Swaps in a nanobody against a PqqD family protein

The target is a bacterial PqqD family protein, and the binder is a nanobody of 118 residues. Everything said here about structure and binding comes from computer prediction; none of it has been measured in a laboratory. Residues are numbered in order along each chain, not by an antibody numbering scheme.

Target sequence: MPQQIIAKELESELMLYETEKDSVHLLNPTARLVYDLYKKGRDLTEIEQEMQKNFQVDDSRNLRSDLLRCLEELRSKKLIQ

Starting nanobody sequence: QVQLVESGGGLVQPGGSLRLSCVDSRSLFSDYSMNWYRQAPGKERELVAALLPGGSALYADSVKGRFTISRDNAKNTVYLQMRDLKPEDTAVYYCNLSSFLSVGSAPWGQGTQVTVSS

Predicted complex (target, then binder):
Amino acid sequence: MPQQIIAKELESELMLYETEKDSVHLLNPTARLVYDLYKKGRDLTEIEQEMQKNFQVDDSRNLRSDLLRCLEELRSKKLIQ
Amino acid sequence: QVQLVESGGGLVQPGGSLRLSCVDSRSLFSDYSMNWYRQAPGKERELVAALLPGGSALYADSVKGRFTISRDNAKNTVYLQMRDLKPEDTAVYYCNLSSFLSVGSAPWGQGTQVTVSS
């Protein structure tokens, strides 16, 4: 069953188009950064560090759990493994 | 469907302050990332601030130290407090909400115009 995801950069966002399902997902800059880093093989700790480099982050006490939830949502939508 | 109404924009001098509001008749509190974007004429829309479900606030470098995102659960309202405004902050500001880190998004509202001019 061939499935293709076509990615198109929209400046700071990323559009993911699933050709078989004819569905579109738009990742804002935070979800895009998580997605890009995960696809490069970075682990959750590395992703958290890069979020703090790419954004001013206030109150990071629950940042790691929110990033994990983002990854789980990406998996549930089959945008990552 | 999500219905978001932005307000609080206006004309302000450089160095001034504005507080933008984003109201949704449904609960904004527990399940969604709350995001502010802006779009200047001839430019692409950019993320300015995000309030994650766990309470972390993320800000773009362009507004570092000048903007604060917050929410008032009793009013189902998200705020963007803008201080030390600069001409480059001139844009239409939009709020939106999405699951967690914005994997997928709701339709955009009309936005609220912020104009910073001396």

How does the starting design sit? Its second binding loop, CDR2, runs beside a target strand. Ala57 and Tyr59 of the binder form backbone-to-backbone hydrogen bonds with the target's Asp58 and Gln56, and Leu58 rests against the target's Thr30 and Phe55. Nearby, the binder's Leu52 lies against Asp66 and the Gly54 backbone bonds to Asn62 and Asp66. The third loop, CDR3, reaches a helix: its Ser99 bonds to the target's Glu73, and its Phe100 touches Arg69. At the framework edge, the binder's Tyr37 bonds to the target's Glu13, while its Glu44 sits near Glu11, a like charge.

1. What does Phe100 to Pro do in CDR3? The old aromatic ring touches only the target's Arg69. The swap is predicted to be neutral, and Phe100 stays in the best design so far. Pro100 still touches Arg69, though the binder's Tyr37 loses its hydrogen bond to Glu13. Probably the ring contributes little in this pose, so its loss costs little.

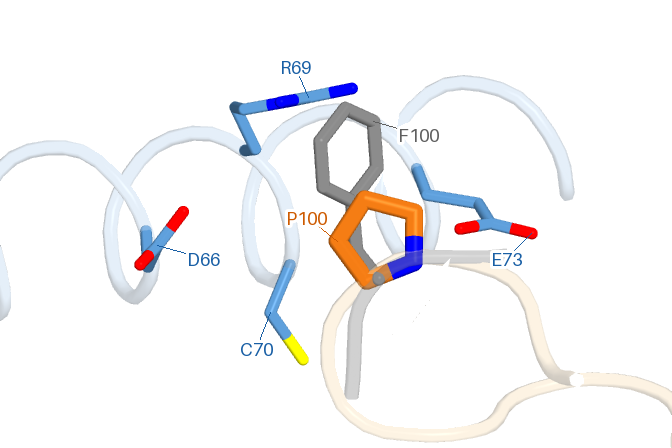
Close-up of Phe100 to Pro, with the old side chain gray, the new one orange and the target's Asp66, Arg69, Cys70 and Glu73 blue. In every panel, a dashed line is a polar contact in that particular model; the text follows the consensus of the predictions, so the two can differ.

2. What if Ser56 to Val, Leu58 to Val and Phe100 to Leu arrive together? Ser56, in CDR2, uses its side chain to bond to the backbone of the target's Asp59; Leu58 covers Thr30 and Phe55; Phe100 touches Arg69. This variant ranks far lower and is dropped. The model no longer settles on a way of docking, so there are no new contacts to read. Valine cannot replace serine's side-chain hydrogen bond, which may contribute, but the three swaps cannot be told apart.

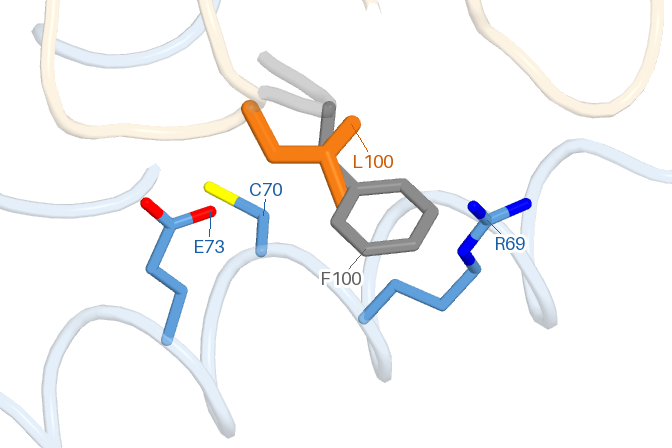
Close-up of Phe100 to Leu beside the target's Arg69, Cys70 and Glu73.

3. How does Ser33 to Gln fare in CDR1? The serine has no steady contact with the target. The variant ranks higher, a plain gain, and Gln33 is carried forward. The new side chain forms a hydrogen bond to the target's Thr30. Glutamine is longer than serine and still polar, which likely lets it reach a partner that serine misses.

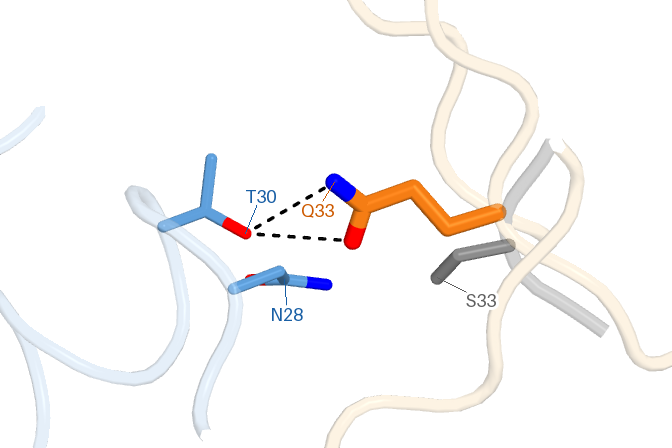
Close-up of Ser33 to Gln beside the target's Asn28 and Thr30.

4. Can Leu58 to Asp work in the middle of CDR2? In the best design so far, Leu58 lies against the target's Thr30, Phe55 and Val57. With this single swap, predicted binding is far weaker, and the leucine is kept. No trustworthy docked arrangement remains. The likely reason is that a charged side chain is poorly suited to a largely greasy patch.

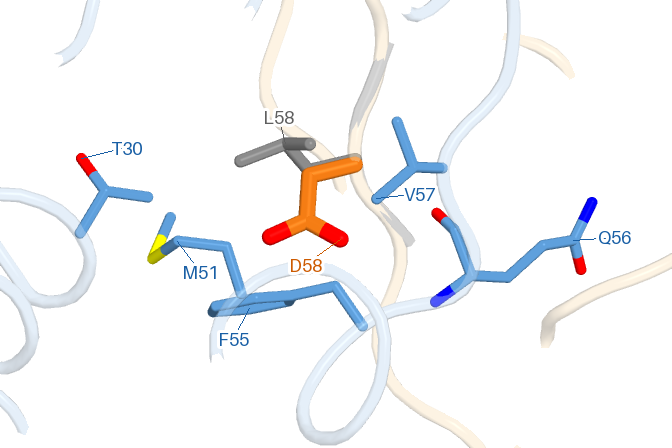
Close-up of Leu58 to Asp, laid onto the earlier design's pose, with the target's Thr30, Met51, Phe55, Gln56 and Val57.

5. What follows from Gln33 to Asn, Gly54 to Lys and Ala57 to Thr in one variant? Gln33 bonds to the target's Thr30, the Gly54 backbone bonds to Asn62 and Asp66, and Ala57 pairs backbone to backbone with Asp58. The combination is predicted to be strongly deleterious, so all three old residues stay. The docked pose is lost here too. Lysine is far bulkier than glycine and may not fit, but nothing isolates its share from that of the other two.

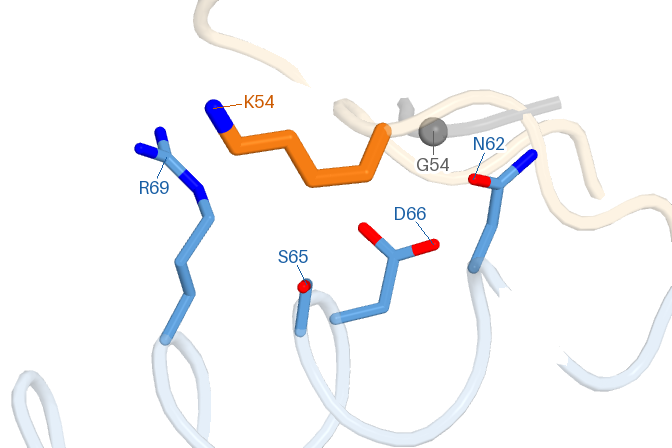
Close-up of Gly54 to Lys beside the target's Asn62, Ser65, Asp66 and Arg69.

6. What changes with Gly55 to His, Ser99 to Ala and Leu101 to Val? Gly55 only grazes the target's Asp58, Asp59 and Asp66. The Ser99 backbone bonds to Asn28, and Leu101 lies against Leu27, Glu73, Leu74 and Lys77. The variant ranks far higher, and all three swaps are carried forward. His55 still makes only light contact, Ala99 keeps its backbone bond, and Val101 now touches just Leu74. The visible gains are elsewhere: the binder's Phe100 adds a backbone-to-backbone bond with Asn28 and contact with Thr30, and Leu58 reaches Met51. A better-seated Phe100 may explain the result, but which swap brings it about is unknown.

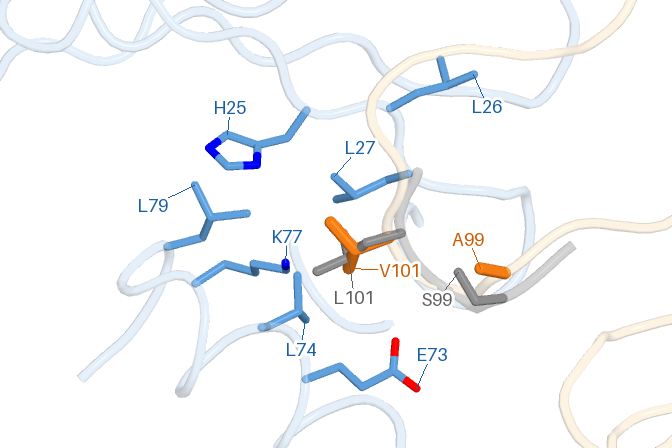
Close-up of Leu101 to Val and Ser99 to Ala beside the target's His25, Leu26, Leu27, Glu73, Leu74, Lys77 and Leu79.

7. How do Gly54 to Pro, Ala57 to Pro and Phe100 to Trp behave together? Gly54 and Ala57 hold the target through backbone hydrogen bonds, while Phe100 bonds to Asn28 and touches Thr30, Arg69, Cys70 and Glu73. The variant ranks lower, and none of it is kept. Both prolines lose those backbone bonds and only skim the target. Trp100 keeps the Asn28 bond and gains Ala31, but gives up Thr30 and Glu73. Proline's backbone has less capacity for hydrogen bonding, a likely part of the cost, though the tryptophan's effect is not separated.

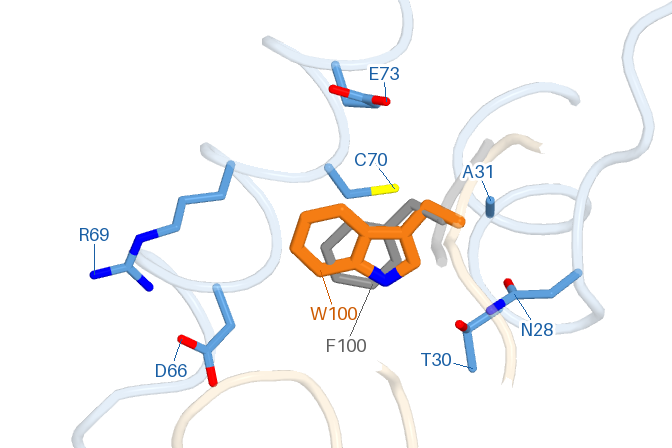
Close-up of Phe100 to Trp beside the target's Asn28, Thr30, Ala31, Asp66, Arg69, Cys70 and Glu73.

8. Does the shape of the greasy side chain matter in Leu58 to Ile? Leu58 now touches the target's Met51, Phe55 and Val57. The variant ranks about level with the best design so far, which keeps its leucine. Ile58 holds Phe55 and Val57 but lets go of Met51. The two side chains are equal in size and both greasy, which probably explains the small effect.

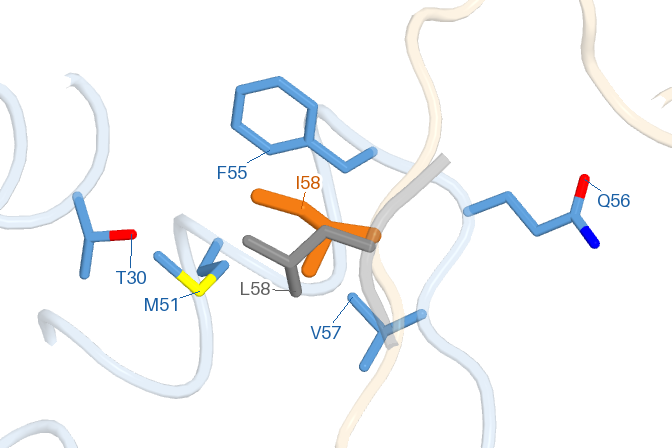
Close-up of Leu58 to Ile beside the target's Thr30, Met51, Phe55, Gln56 and Val57.

9. What do Tyr59 to Val, Ser98 to Thr and Phe100 to Ile do as a set? Tyr59 pairs its backbone with the target's Gln56 and lies over Gln56 and Asp58; Ser98 bonds to Asn28; Phe100 has the wide contacts just described. Predicted binding is weaker, and the set is not adopted. Val59 keeps only the backbone pairing, Thr98 keeps its bond, and Ile100 loses Thr30. Less side-chain cover at positions 59 and 100 may be to blame, without showing which matters more.

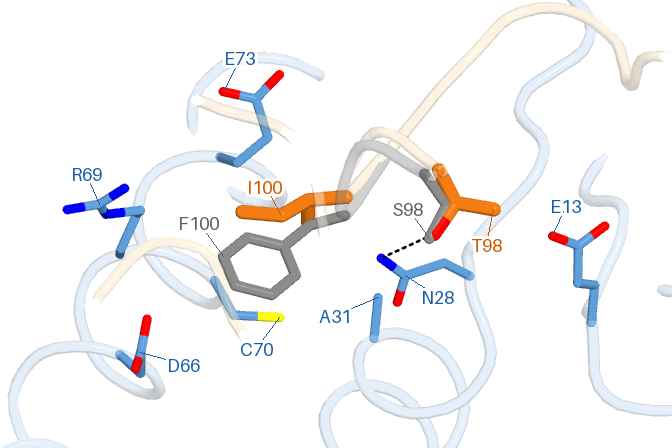
Close-up of Phe100 to Ile and Ser98 to Thr beside the target's Glu13, Asn28, Ala31, Asp66, Arg69, Cys70 and Glu73.

10. What is the Phe100 side chain worth by itself, judged by Phe100 to Ala? It touches the target's Thr30, Arg69, Cys70 and Glu73, and its backbone bonds to Asn28. The swap is predicted to be deleterious, so phenylalanine remains. Ala100 keeps the backbone bond and Glu73 but loses the other three contacts. Alanine is probably too small to cover this surface. The neutral proline swap came when the ring touched only Arg69, so there was less to lose.

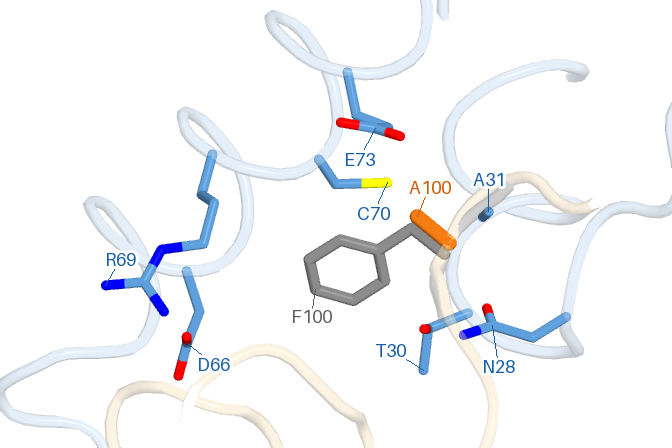
Close-up of Phe100 to Ala beside the target's Asn28, Thr30, Ala31, Asp66, Arg69, Cys70 and Glu73.

11. What comes of Ser56 to Asn, Ala99 to Ile and Val101 to Ser? The Ser56 side chain bonds to the backbones of the target's Asp59 and Leu63, the Ala99 backbone bonds to Asn28, and Val101 touches Leu74. The variant ranks far lower and is set aside. Yet new contacts are plentiful: Asn56 bonds to Asp66 and the Asn62 backbone, Ile99 touches Ala31, Cys70, Glu73 and Leu74, and Ser101 bonds to Glu13 and Leu26. The binder's Gln33 does lose its bond to Asn28, but the contacts as a whole do not explain so large a drop.

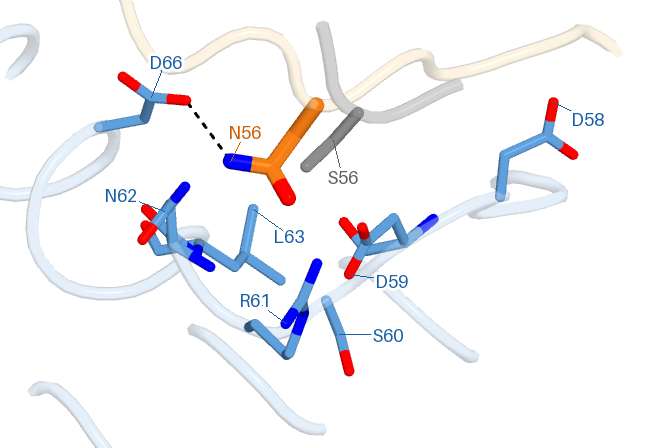
Close-up of Ser56 to Asn beside the target's Asp58, Asp59, Ser60, Arg61, Asn62, Leu63 and Asp66.

12. How does the interface take Tyr59 to Phe, Phe100 to Asn and Ser102 to Ile? Tyr59 lies over the target's Gln56 and Asp58, Phe100 spans Thr30 to Glu73, and Ser102 pairs its backbone with Leu26. Predicted binding is far weaker, and the old residues stay. Phe59 keeps every contact of the tyrosine. Asn100 is left with Glu73 alone, and Ile102 trades its backbone pairing for contact with His25 and Lys77. The loss of backbone bonds at 100 and 102 is a plausible cause, though the swaps remain entangled.

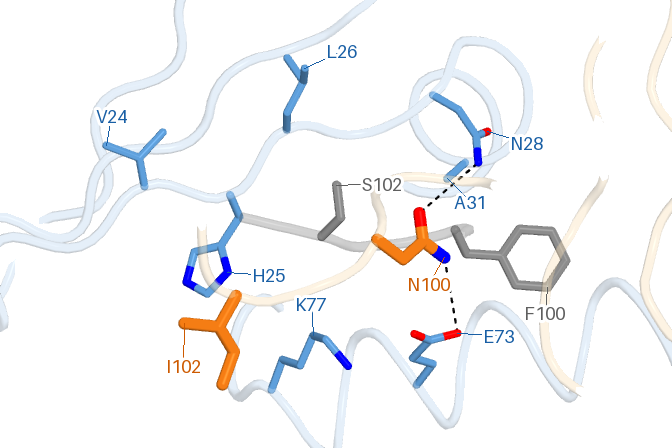
Close-up of Phe100 to Asn and Ser102 to Ile beside the target's Val24, His25, Leu26, Asn28, Ala31, Glu73 and Lys77.

13. And Leu52 to Thr, Ser56 to Lys and Phe100 to Asn? Leu52 lies against the target's Asp66, Ser56 bonds to the backbones of Asp59 and Leu63, and Phe100 covers the helix. The variant ranks far lower, and the best design so far is unchanged. The prediction gives no dependable pose. Two greasy side chains become polar at once, which may weaken the hold, but no single swap can be blamed.

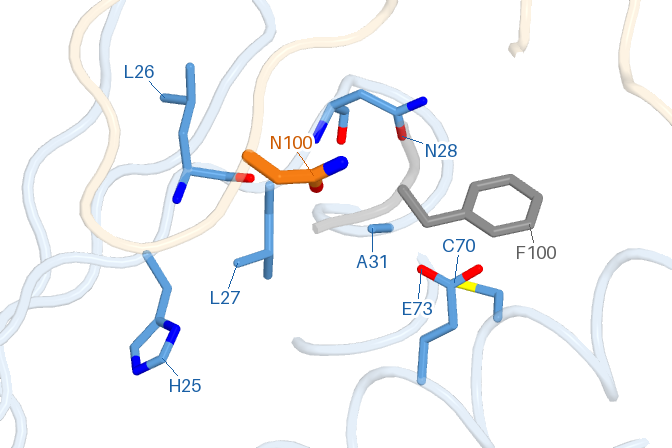
Close-up of Phe100 to Asn, laid onto the earlier design's pose, with the target's His25, Leu26, Leu27, Asn28, Ala31, Cys70 and Glu73.

14. What do Ser98 to Gly, Phe100 to His and Val103 to Ser do to CDR3? Ser98 bonds to the target's Asn28, Phe100 makes its broad contact, and Val103 merely brushes Val24. Together they are predicted to be strongly deleterious and are not kept. Gly98 only skims Asn28, His100 loses Thr30 and Arg69, and Ser103 sits much as the valine did. Glycine has no side chain to bond with, and histidine is smaller and more polar than phenylalanine; either could contribute.

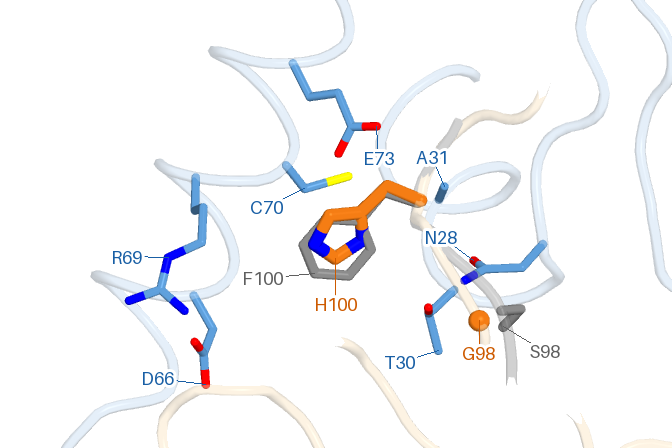
Close-up of Phe100 to His and Ser98 to Gly beside the target's Asn28, Thr30, Ala31, Asp66, Arg69, Cys70 and Glu73.

15. What is the effect of Leu52 to Asp, Pro53 to His and Ser105 to Gly? Leu52 lies against the target's Asp66, Pro53 skims Asp66 and Arg69, and Ser105 just meets Leu26. The variant ranks far lower, so the three old residues remain. Asp52 now faces Asp66, while His53 and Gly105 touch the target as lightly as before. The binder's Gly54 also loses its bond to Asn62. Repulsion between two negative charges is the likeliest reason, though the swaps were made together.

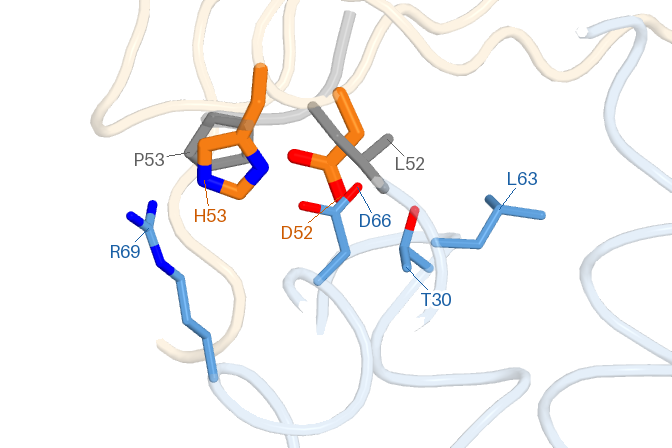
Close-up of Leu52 to Asp and Pro53 to His beside the target's Thr30, Leu63, Asp66 and Arg69.

16. Would a longer, more flexible side chain suit the CDR2 pocket, as in Leu58 to Met? Leu58 touches the target's Met51, Phe55 and Val57. The swap is predicted to be neutral, and leucine is retained. Met58 keeps Met51 and Phe55 but not Val57. It is still greasy and of similar bulk, which probably satisfies this patch.

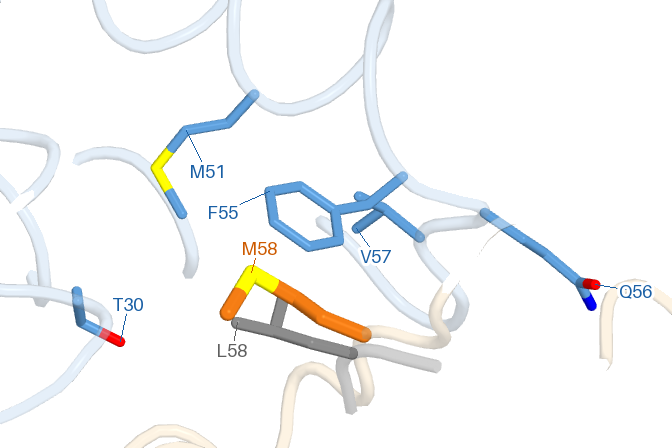
Close-up of Leu58 to Met beside the target's Thr30, Met51, Phe55, Gln56 and Val57.

17. Does one extra carbon count in Asp31 to Glu, in CDR1? Asp31 only grazes the target's Arg69. The variant ranks about the same, and Asp31 stays. Glu31 makes no steady contact. The charge is unchanged and there was little contact to lose, which likely accounts for the result.

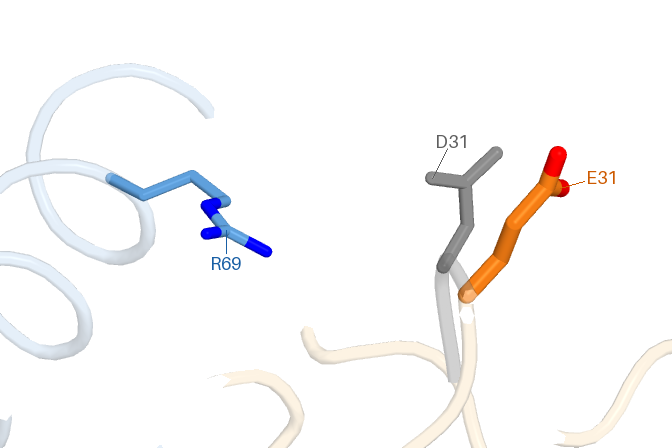
Close-up of Asp31 to Glu beside the target's Arg69.

18. What does Ser102 to Arg add in CDR3? Ser102 pairs its backbone with the target's Leu26. Predicted binding is essentially unchanged, and the serine is kept. Arg102 holds that pairing and forms a salt bridge with the target's Glu13, while the binder's Ser56 loses its bond to the Leu63 backbone. The opposite charges do meet, but any benefit may be offset elsewhere.

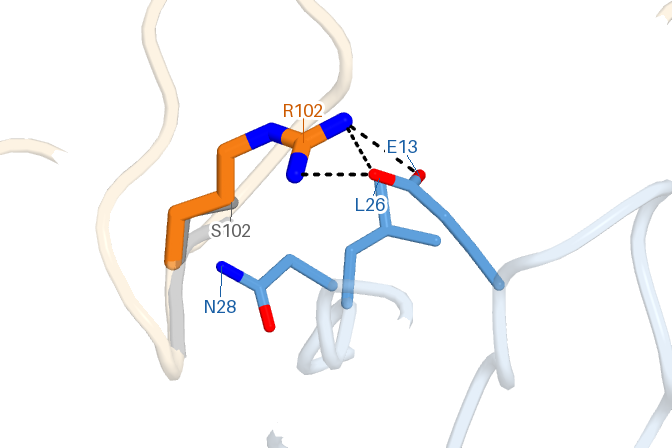
Close-up of Ser102 to Arg beside the target's Glu13, Leu26 and Asn28.

19. How does Leu52 to His do as a lone swap? Leu52 lies against the target's Asp66. The variant ranks far lower, and leucine holds its place. No reliable pose emerges. Histidine is more polar than leucine, which may matter, but the lost pose leaves no contacts to explain the size of the drop.

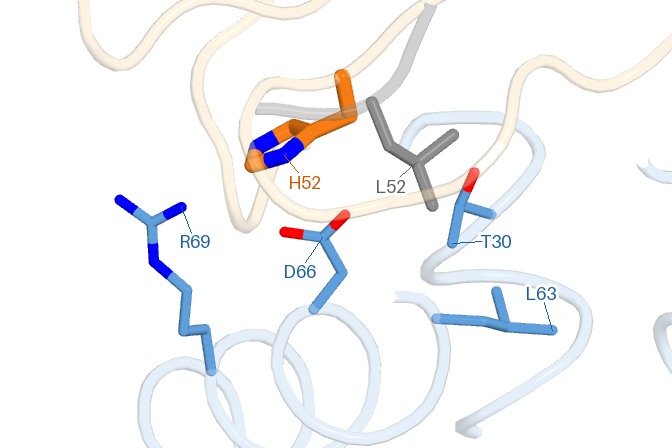
Close-up of Leu52 to His, laid onto the earlier design's pose, with the target's Thr30, Leu63, Asp66 and Arg69.

The overall best is therefore the design carrying Gln33, His55, Ala99 and Val101, which ranks far higher than the start.

Final nanobody sequence: QVQLVESGGGLVQPGGSLRLSCVDSRSLFSDYQMNWYRQAPGKERELVAALLPGHSALYADSVKGRFTISRDNAKNTVYLQMRDLKPEDTAVYYCNLSAFVSVGSAPWGQGTQVTVSS

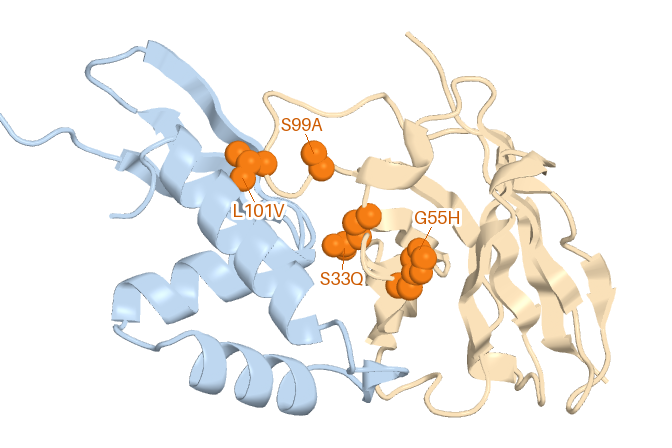
The whole final complex, with the target pale blue, the binder pale orange and the side chains that differ from the start shown as orange spheres.

What does this target want from a binder? The predictions favor a greasy side chain of leucine's size at position 58, against the target's Met51, Phe55 and Val57: leucine, isoleucine and methionine rank alike, while aspartate alone ruins the pose. Leucine is also favored at 52, beside Asp66. Histidine alone fails there, and aspartate and threonine fail in company.

At 100, phenylalanine is the safest choice once it spans Thr30, Arg69, Cys70 and Glu73. Alanine alone ranks lower, and every other replacement tried in that setting came within a losing group. At 33, a polar side chain long enough to reach Thr30 helps; glutamine does this, while asparagine appears only in a failed group.

The backbone bonds of 54, 57, 59, 99, 100 and 102 to the target look worth protecting, which argues against proline at 54 and 57, though that evidence comes from a combination. Serine at 56 and 98 bonds through its side chain, and no group replacing either one does well. Alanine at 99 and valine at 101 belong to a winning trio with His55, so their separate worth is unknown.

Positions 31 and 102 are more forgiving: glutamate at 31 and arginine at 102 change little. What to avoid, above all, is a negative charge at 58, and probably at 52 too. A longer list of contacts is no guarantee either, since a variant rich in new ones still ranks far lower.